# Mutating a nanobody against a Tannerella DUF3168 protein

The target was a DUF3168 domain-containing protein from Tannerella, possibly a single domain of it.

Target sequence: MADLFDIVDIVFKTVDSAGTGLPVYKHRAETGIKAEHIVINTTGVTAKPYVNKAPVVNVNLFTHTHPNGMINASHVRAIAGRIRAAIHTILAPHGMYFNARVAFEADLGTEEAEGFDLYNIRVEVITEK

Starting nanobody, numbered sequentially along the chain: QVQLVESGGGLVQAGGSLRLSCAASGNISSINVMGWYRQTPGSQRELVATIMMERGYEAGNTNYVDSVKGRFTISGDNAKNTVYLQMSSLKPEDTAVYYCNLRNGKGLGQRPEKYWGQGTQVTVSS

Here is the predicted structure of the unmutated complex.
Amino acid sequence: MADLFDIVDIVFKTVDSAGTGLPVYKHRAETGIKAEHIVINTTGVTAKPYVNKAPVVNVNLFTHTHPNGMINASHVRAIAGRIRAAIHTILAPHGMYFNARVAFEADLGTEEAEGFDLYNIRVEVITEK
Amino acid sequence: QVQLVESGGGLVQAGGSLRLSCAASGNISSINVMGWYRQTPGSQRELVATIMMERGYEAGNTNYVDSVKGRFTISGDNAKNTVYLQMSSLKPEDTAVYYCNLRNGKGLGQRPEKYWGQGTQVTVSS
């Protein structure tokens, strides 16, 4: 029923409506962007026999670090919390079985000269065929 | 506790191509970012390209500095913990020491671990 592009679109719209105050981009941000932002993409699913068959959508949160290069943890926690809450609200559009959950989160850091911390929120999606 | 070994640097004429490799070993997180940075004498190390490495999935989610877009391609092999930088249409301005980098993913409130290779020289002559 839903293909990978539909799933990415649903997650994008959900996060875009989550009230984070940040611009949300599908696939990639504008070249040279300096403002805090969110990028929704997928790396595809390489199915192994024991890994999931569900599509995985990355919600990549780019936030400004403190001047010393450290993650602004309270800021990131607040934004990530809004995203998690919003993801829980996309359970069954139009009678379709669509369920998404945050599978894990990781701070991936970044080079201080770029001024962003990359915080990855991995969304696993379960749909009925 | 993570070691990075670069290879593939060298001398090439402008317009030519090189392929860099970086193999990581040690305590590597299931989600990490690998990439390439470059440095000329007297300058700060600058980003060239990064790729997200995630156990169980194809490597992807790439990022490039504008000056190399369309000329350089980063790719990854999760089974070997190895990333590659295919450099094409090389220019004298690309001359630098290229360093491999790995950032292990960590939970919120923990600092990501960063590791650097020793670097490989790329020289592009006119």
């Amino acid at each position: 029923m839903a293909d990978l592009f539909d799933i990415v679109d649903i997650v994008f719209k959900t996060v875009d409506s989550a009230g984070t105050g940040l611009p949300v981009y599908k696939h990639r941000a504008e070249t040279g962007i300096k403002a805090e932002h969110i990028v929704i993409n997928t790396t595809g699913v390489t199915a192994k026999p024991y890994v999931n068959k569900a599509p995985v959508v990355n919600v990549n949160l780019f936030t400004h670090t403190h001047p010393n290069g450290m993650i602004n943890a309270s800021h990131v926690r607040a934004i990530a919390g809004r995203i998690r809450a919003a993801i829980h609200t996309i359970l069954a559009p139009h009678g379709m079985y669509f369920n998404a959950r945050v599978a894990f989160e990781a701070d991936l850091g970044t080079e201080e000269a770029e001024g962003f911390d990359l915080y990855n929120i991995r969304v696993e999606v379960i749909t009925e065929k | 506790q993570v070691q990075l070994v670069e290879s593939g640097g060298g001398l090439v004429q402008a317009g030519g191509s090189l392929r860099l490799s970086c193999a990581a070993s040690g305590n590597i997180s299931s989600i990490n970012v690998m990439g390439w940075y470059r440095q000329t004498p007297g300058s700060q190390r600058e980003l060239v390209a990064t790729i997200m490495m995630e156990r169980g999935y194809e490597a992807g989610n790439t990022n490039y500095v504008d000056s190399v877009k369309g000329r350089f391609t980063i790719s990854g092999d999760n089974a070997k913990n190895t990333v590659y930088l295919q450099m094409s249409s090389l220019k004298p301005e690309d001359t630098a020491v290229y360093y491999c980098n790995l950032r292990n993913g960590k939970g919120l409130g923990q600092r990501p671990e960063k590791y650097w290779g020793q670097g490989t020289q790329v020289t592009v002559s006119s």

Every structure and binding outcome described here was computed, and none was measured.

## 1. G56Q + K106Y

The first variant, G56Q + K106Y, was predicted to bind more weakly than the starting nanobody. It added a polar side chain in CDR2 and replaced a CDR3 lysine with an aromatic ring. Neither design could be placed reliably on the target, so no contacts explained the difference. The starting sequence remained the baseline.

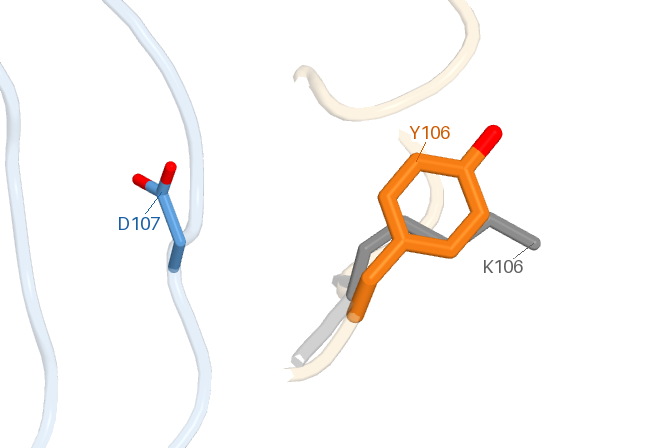
K106Y near target D107, with the old side chain in gray, the new one in orange and target residues in blue. Each close-up shows one of several predicted models, with close polar atoms joined by dashes; the text goes by what most predictions agree on, which may be fewer bonds.

## 2. S30R

S30R, in CDR1, gave tighter predicted binding and became the baseline. The nanobody now adopted a defined position, with its R30 lying against target F104. Arginine reaches much farther than serine and can rest on an aromatic ring, which may have helped despite the like charge of target R122 nearby.

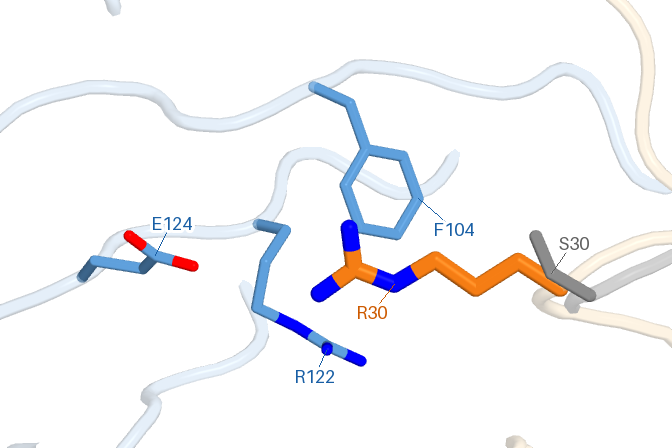
S30R with target F104, R122 and E124.

## 3. P112F

With P112F in CDR3, the nanobody was predicted to bind more weakly, and the mutation was dropped. The proline had sat against target D107, L108 and G109, whereas the phenylalanine variant had no dependable placement. A bulky nonpolar ring may have been a poor neighbor for the aspartate and backbone there.

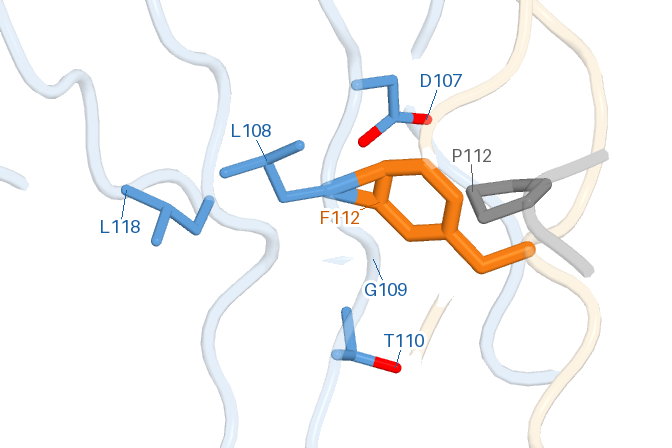
P112F with target D107, L108, G109, T110 and L118.

## 4. R30K

R30K left predicted binding about the same, and the baseline kept its arginine. Unlike the arginine, the lysine made no consistent contact with target F104 or any other target residue. That packing therefore seemed an incomplete explanation for the benefit of S30R. Length or positive charge, which both side chains share, may have mattered more.

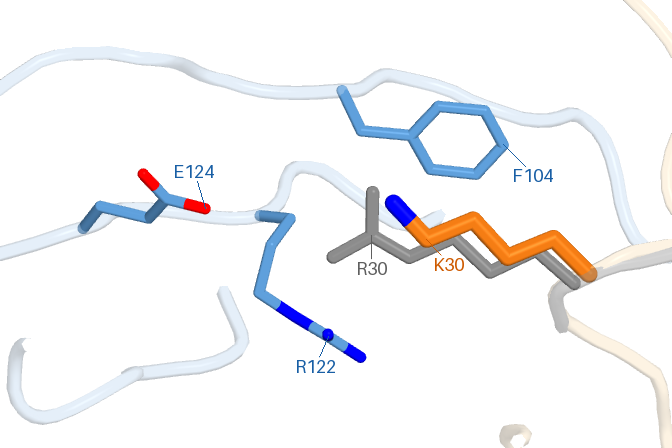
R30K with target F104, R122 and E124.

## 5. P112R

The P112R variant was predicted to bind more tightly and became the baseline. Where proline had offered only packing, arginine formed salt bridges with target D107 and D117 and hydrogen bonds to target T110 and the backbone of G69. It also packed against target I71 and G109.

Elsewhere, binder M52 gained contact with target L108, while binder N63 lost a hydrogen bond to target E114 and binder R111 left target M70. Since phenylalanine had fared worse at position 112, the gain plausibly came from a flexible, positive side chain meeting an acidic patch.

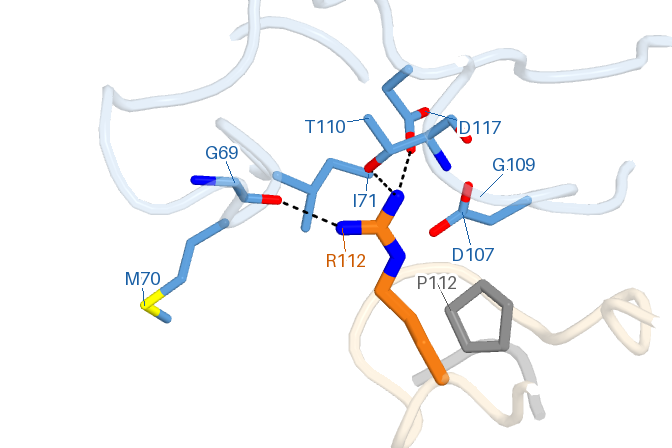
P112R with target G69, M70, I71, D107, G109, T110 and D117.

## 6. K106V

Predicted binding was essentially unchanged by K106V, which was not kept. Both lysine and valine at this CDR3 position formed a backbone-to-backbone hydrogen bond with target D107, an interaction that needs no particular side chain.

Binder R112 shifted, giving up its bonds to target T110 and D117 while gaining packing on target D107 and L108 and a hydrogen bond to the D107 backbone. It apparently had more than one comparable arrangement.

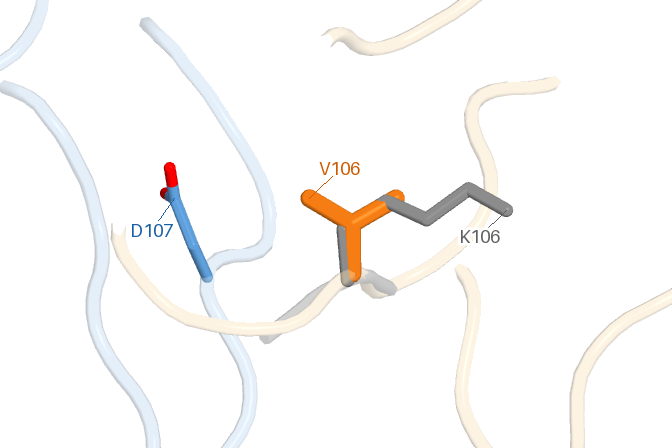
K106V with target D107.

## 7. R103L

R103L was predicted to bind far more weakly and was discarded. In the baseline, this CDR3 arginine hydrogen-bonded to the backbone of target L108, packed against G109 and formed a salt bridge with E111. Leucine can supply neither polar interaction, and the variant no longer settled into a clear position. Binder R103 thus looked like an anchor for the interface.

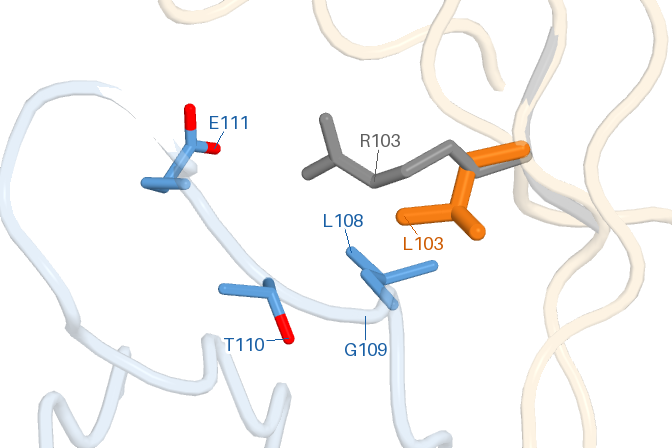
R103L with target L108, G109, T110 and E111, the variant laid onto the earlier design's pose.

## 8. N104D

Weaker binding was predicted for N104D, so the baseline stood. Both asparagine and aspartate at this CDR3 position only grazed target D107. Binder R112, however, lost its hydrogen bond to target T110 and its salt bridge with D117, while gaining packing on D107.

Those same bonds had been lost without penalty in K106V, so they were unlikely to be the whole cause. Repulsion between the new aspartate and target D107 was a reasonable further explanation.

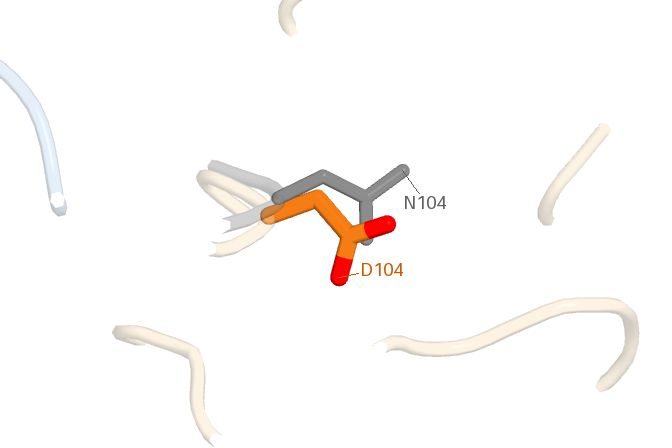
N104D, with no target residue close enough to be drawn.

## 9. G105A + L108F

Together, the CDR3 mutations G105A + L108F gave much weaker predicted binding and were rejected. Binder G105 had lightly touched target A106, D107 and L108. Binder L108 had nestled among target I71, A73, V76, R77 and Y119, a largely nonpolar site beside a helix.

The variant had no reliable binding geometry. Alanine could have crowded the target strand, or phenylalanine could have overfilled the leucine's site, but the pair did not reveal which mutation was responsible.

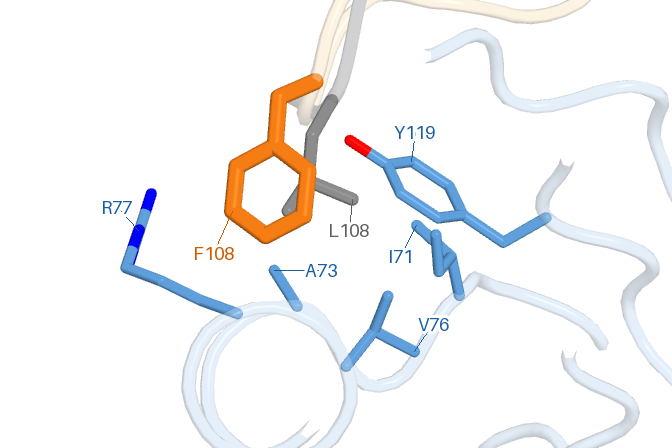
L108F with target I71, A73, V76, R77 and Y119.

## 10. G56F + G105T

The G56F + G105T variant was predicted to bind far more weakly, and the baseline was retained. Binder G56 in CDR2 had made no lasting target contact, while G105 lay close to target residues 106 to 108. With both replaced, the nanobody's position became uncertain.

Both variants that replaced G105 had suffered heavily, suggesting a need for glycine's small size or backbone freedom. Each carried a second mutation, though, so this remained an inference.

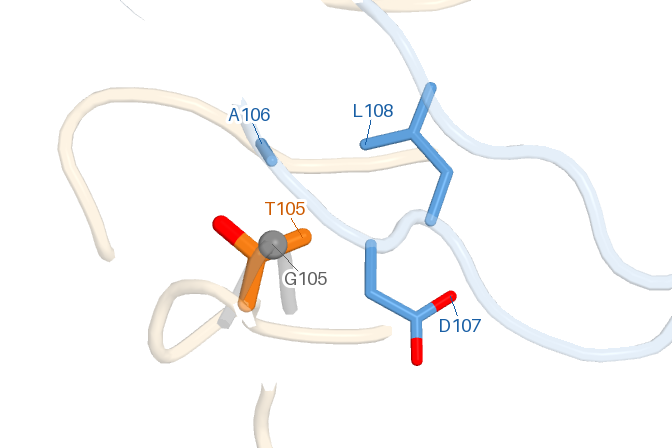
G105T with target A106, D107 and L108.

## 11. I31Y

I31Y in CDR1 sharply weakened predicted binding and was set aside. The isoleucine had packed against target F104, L108 and N120 on the face of the strands, and the tyrosine variant could not be positioned with confidence. This mostly hydrophobic patch probably suited a compact aliphatic side chain and lacked room for a long ring tipped with a hydroxyl.

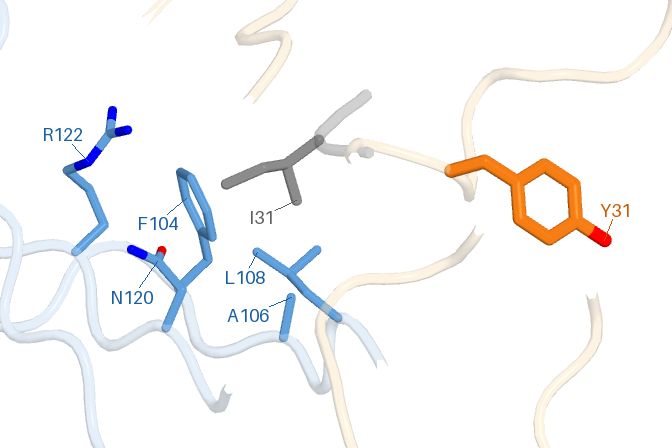
I31Y with target F104, A106, L108, N120 and R122, the variant laid onto the earlier design's pose.

## 12. M52Q + R103Y

Combining M52Q with R103Y gave a variant predicted to bind more weakly, and neither was carried forward. Binder M52 in CDR2 had rested on target L108, and binder R103 had engaged target L108, G109 and E111. No well-defined complex emerged after the change.

Glutamine put a polar group where methionine had met a leucine, and tyrosine could not replace the salt bridge. The result agreed with R103L, although the two mutations' effects could not be separated.

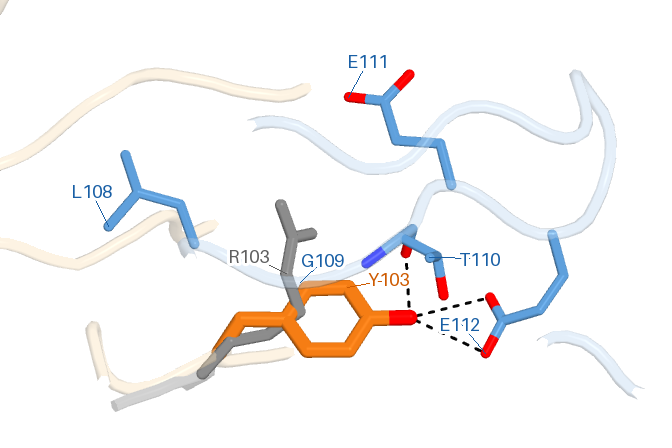
R103Y with target L108, G109, T110, E111 and E112.

## 13. M52T

On its own, M52T was predicted to weaken binding, so methionine stayed. Its packing on target L108 gave way to glancing contacts between the threonine and target L108 and L118. Threonine is shorter and more polar, and probably could not cover this hydrophobic surface as well.

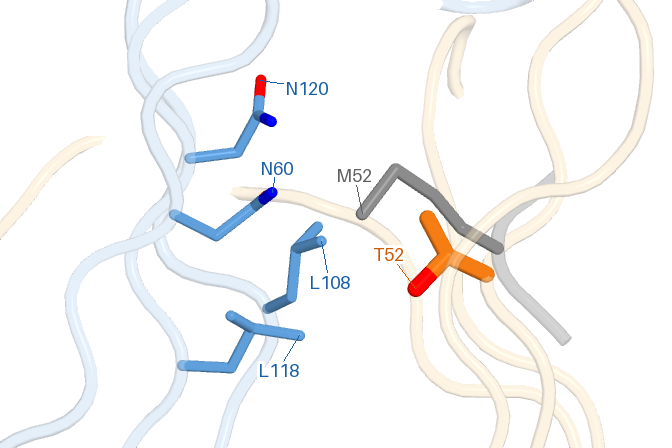
M52T with target N60, L108, L118 and N120.

## 14. N32Y + K114E

The nanobody carrying N32Y + K114E was predicted to bind more tightly and took over as the baseline. In CDR1, tyrosine only brushed target L108, as asparagine had. In CDR3, binder K114 had formed a salt bridge with target E112, whereas the glutamate had no steady partner.

Binder R112 also lost its salt bridges with target D107 and D117 and its earlier hydrogen bond to T110, though it did bond to the T110 backbone. These contacts did not explain the improvement, and neither mutation could be credited alone.

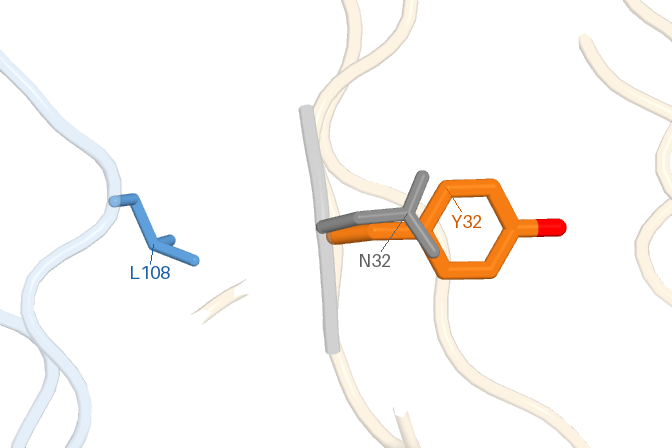
N32Y with target L108.

## 15. M52E + R112P

Predicted binding became far weaker with M52E + R112P, leaving the baseline in place. Binder M52 had packed on target L108, and binder R112 had hydrogen-bonded to the backbone of target T110. The variant lacked any trustworthy placement.

Glutamate brought a charge to a nonpolar contact, while proline reversed an earlier gain and could not donate a hydrogen bond. Both were plausible liabilities, with unknown shares in the loss.

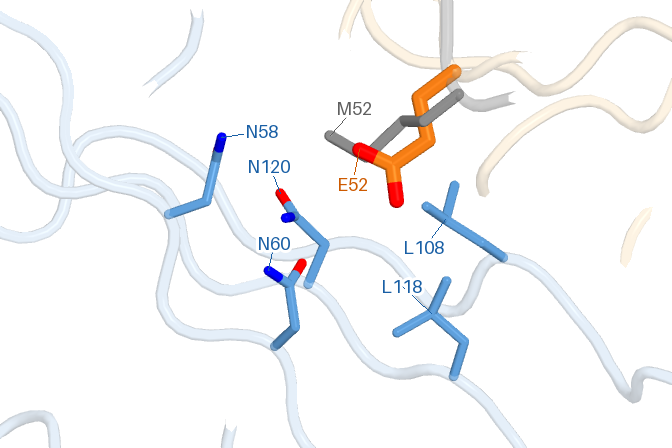
M52E with target N58, N60, L108, L118 and N120.

## 16. I31L + G107P

I31L + G107P was predicted to bind more tightly, and both mutations were kept. Leucine preserved the isoleucine's packing against target F104, L108 and N120. In CDR3, binder G107 had skimmed target D107, while the proline made no regular contact. Binder R112 regained its salt bridge with target D107 and packed against D107 and G109, although binder L108 lost contact with target I71.

Proline may have stiffened the loop in a useful shape, or leucine may have fitted its patch better. The pair left that question open.

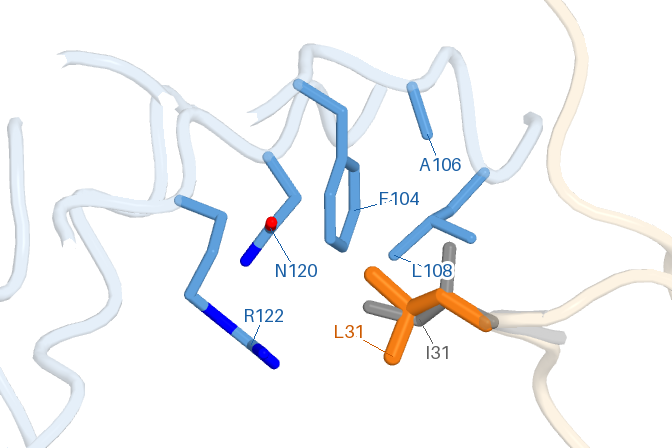
I31L with target F104, A106, L108, N120 and R122.

## What the predictions favored

The last variant was the best overall, carrying S30R + I31L + N32Y + G107P + P112R + K114E. It was predicted to bind far more tightly than the starting nanobody, with moderate confidence in the modelled interface.

Final sequence: QVQLVESGGGLVQAGGSLRLSCAASGNISRLYVMGWYRQTPGSQRELVATIMMERGYEAGNTNYVDSVKGRFTISGDNAKNTVYLQMSSLKPEDTAVYYCNLRNGKPLGQRREEYWGQGTQVTVSS

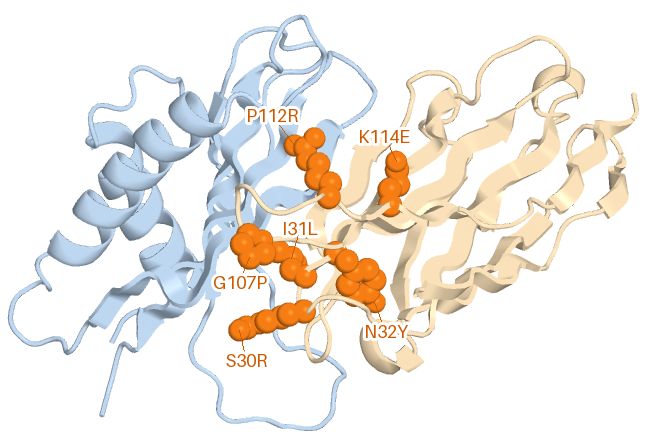
The whole final complex, with the target in pale blue, the binder in pale orange and side chains that differ from the start as orange spheres.

The predictions favored nonpolar, nonaromatic side chains around target F104 and L108: leucine or isoleucine at binder position 31 and methionine at 52, accompanied by binder V33. Binder L108 covered a second site, formed by target A73, V76, R77 and Y119.

Positive charge was favored toward the target's acidic residues. Binder R103 paired with target E111 and bonded to the backbone of target L108, while binder R112 reached target D107 and D117, though its partners varied. Binder R30 ended up paired with target E124, and lysine had served about equally well there. Binder position 106 contributed through its backbone and tolerated valine.

Other final contacts were never tested by mutation. Binder E54 paired with target R122, binder Y57 packed on target T43, V45, K53 and V56, and binder E58 and N61 hydrogen-bonded to target T46 and N41, respectively.

On the binder, the predictions argued against losing R103, placing tyrosine at 31 or phenylalanine at 112, putting a short polar residue at 52, or adding negative charge at 104. Less certainly, because they were changed only in pairs, G105 and L108 also seemed best left alone.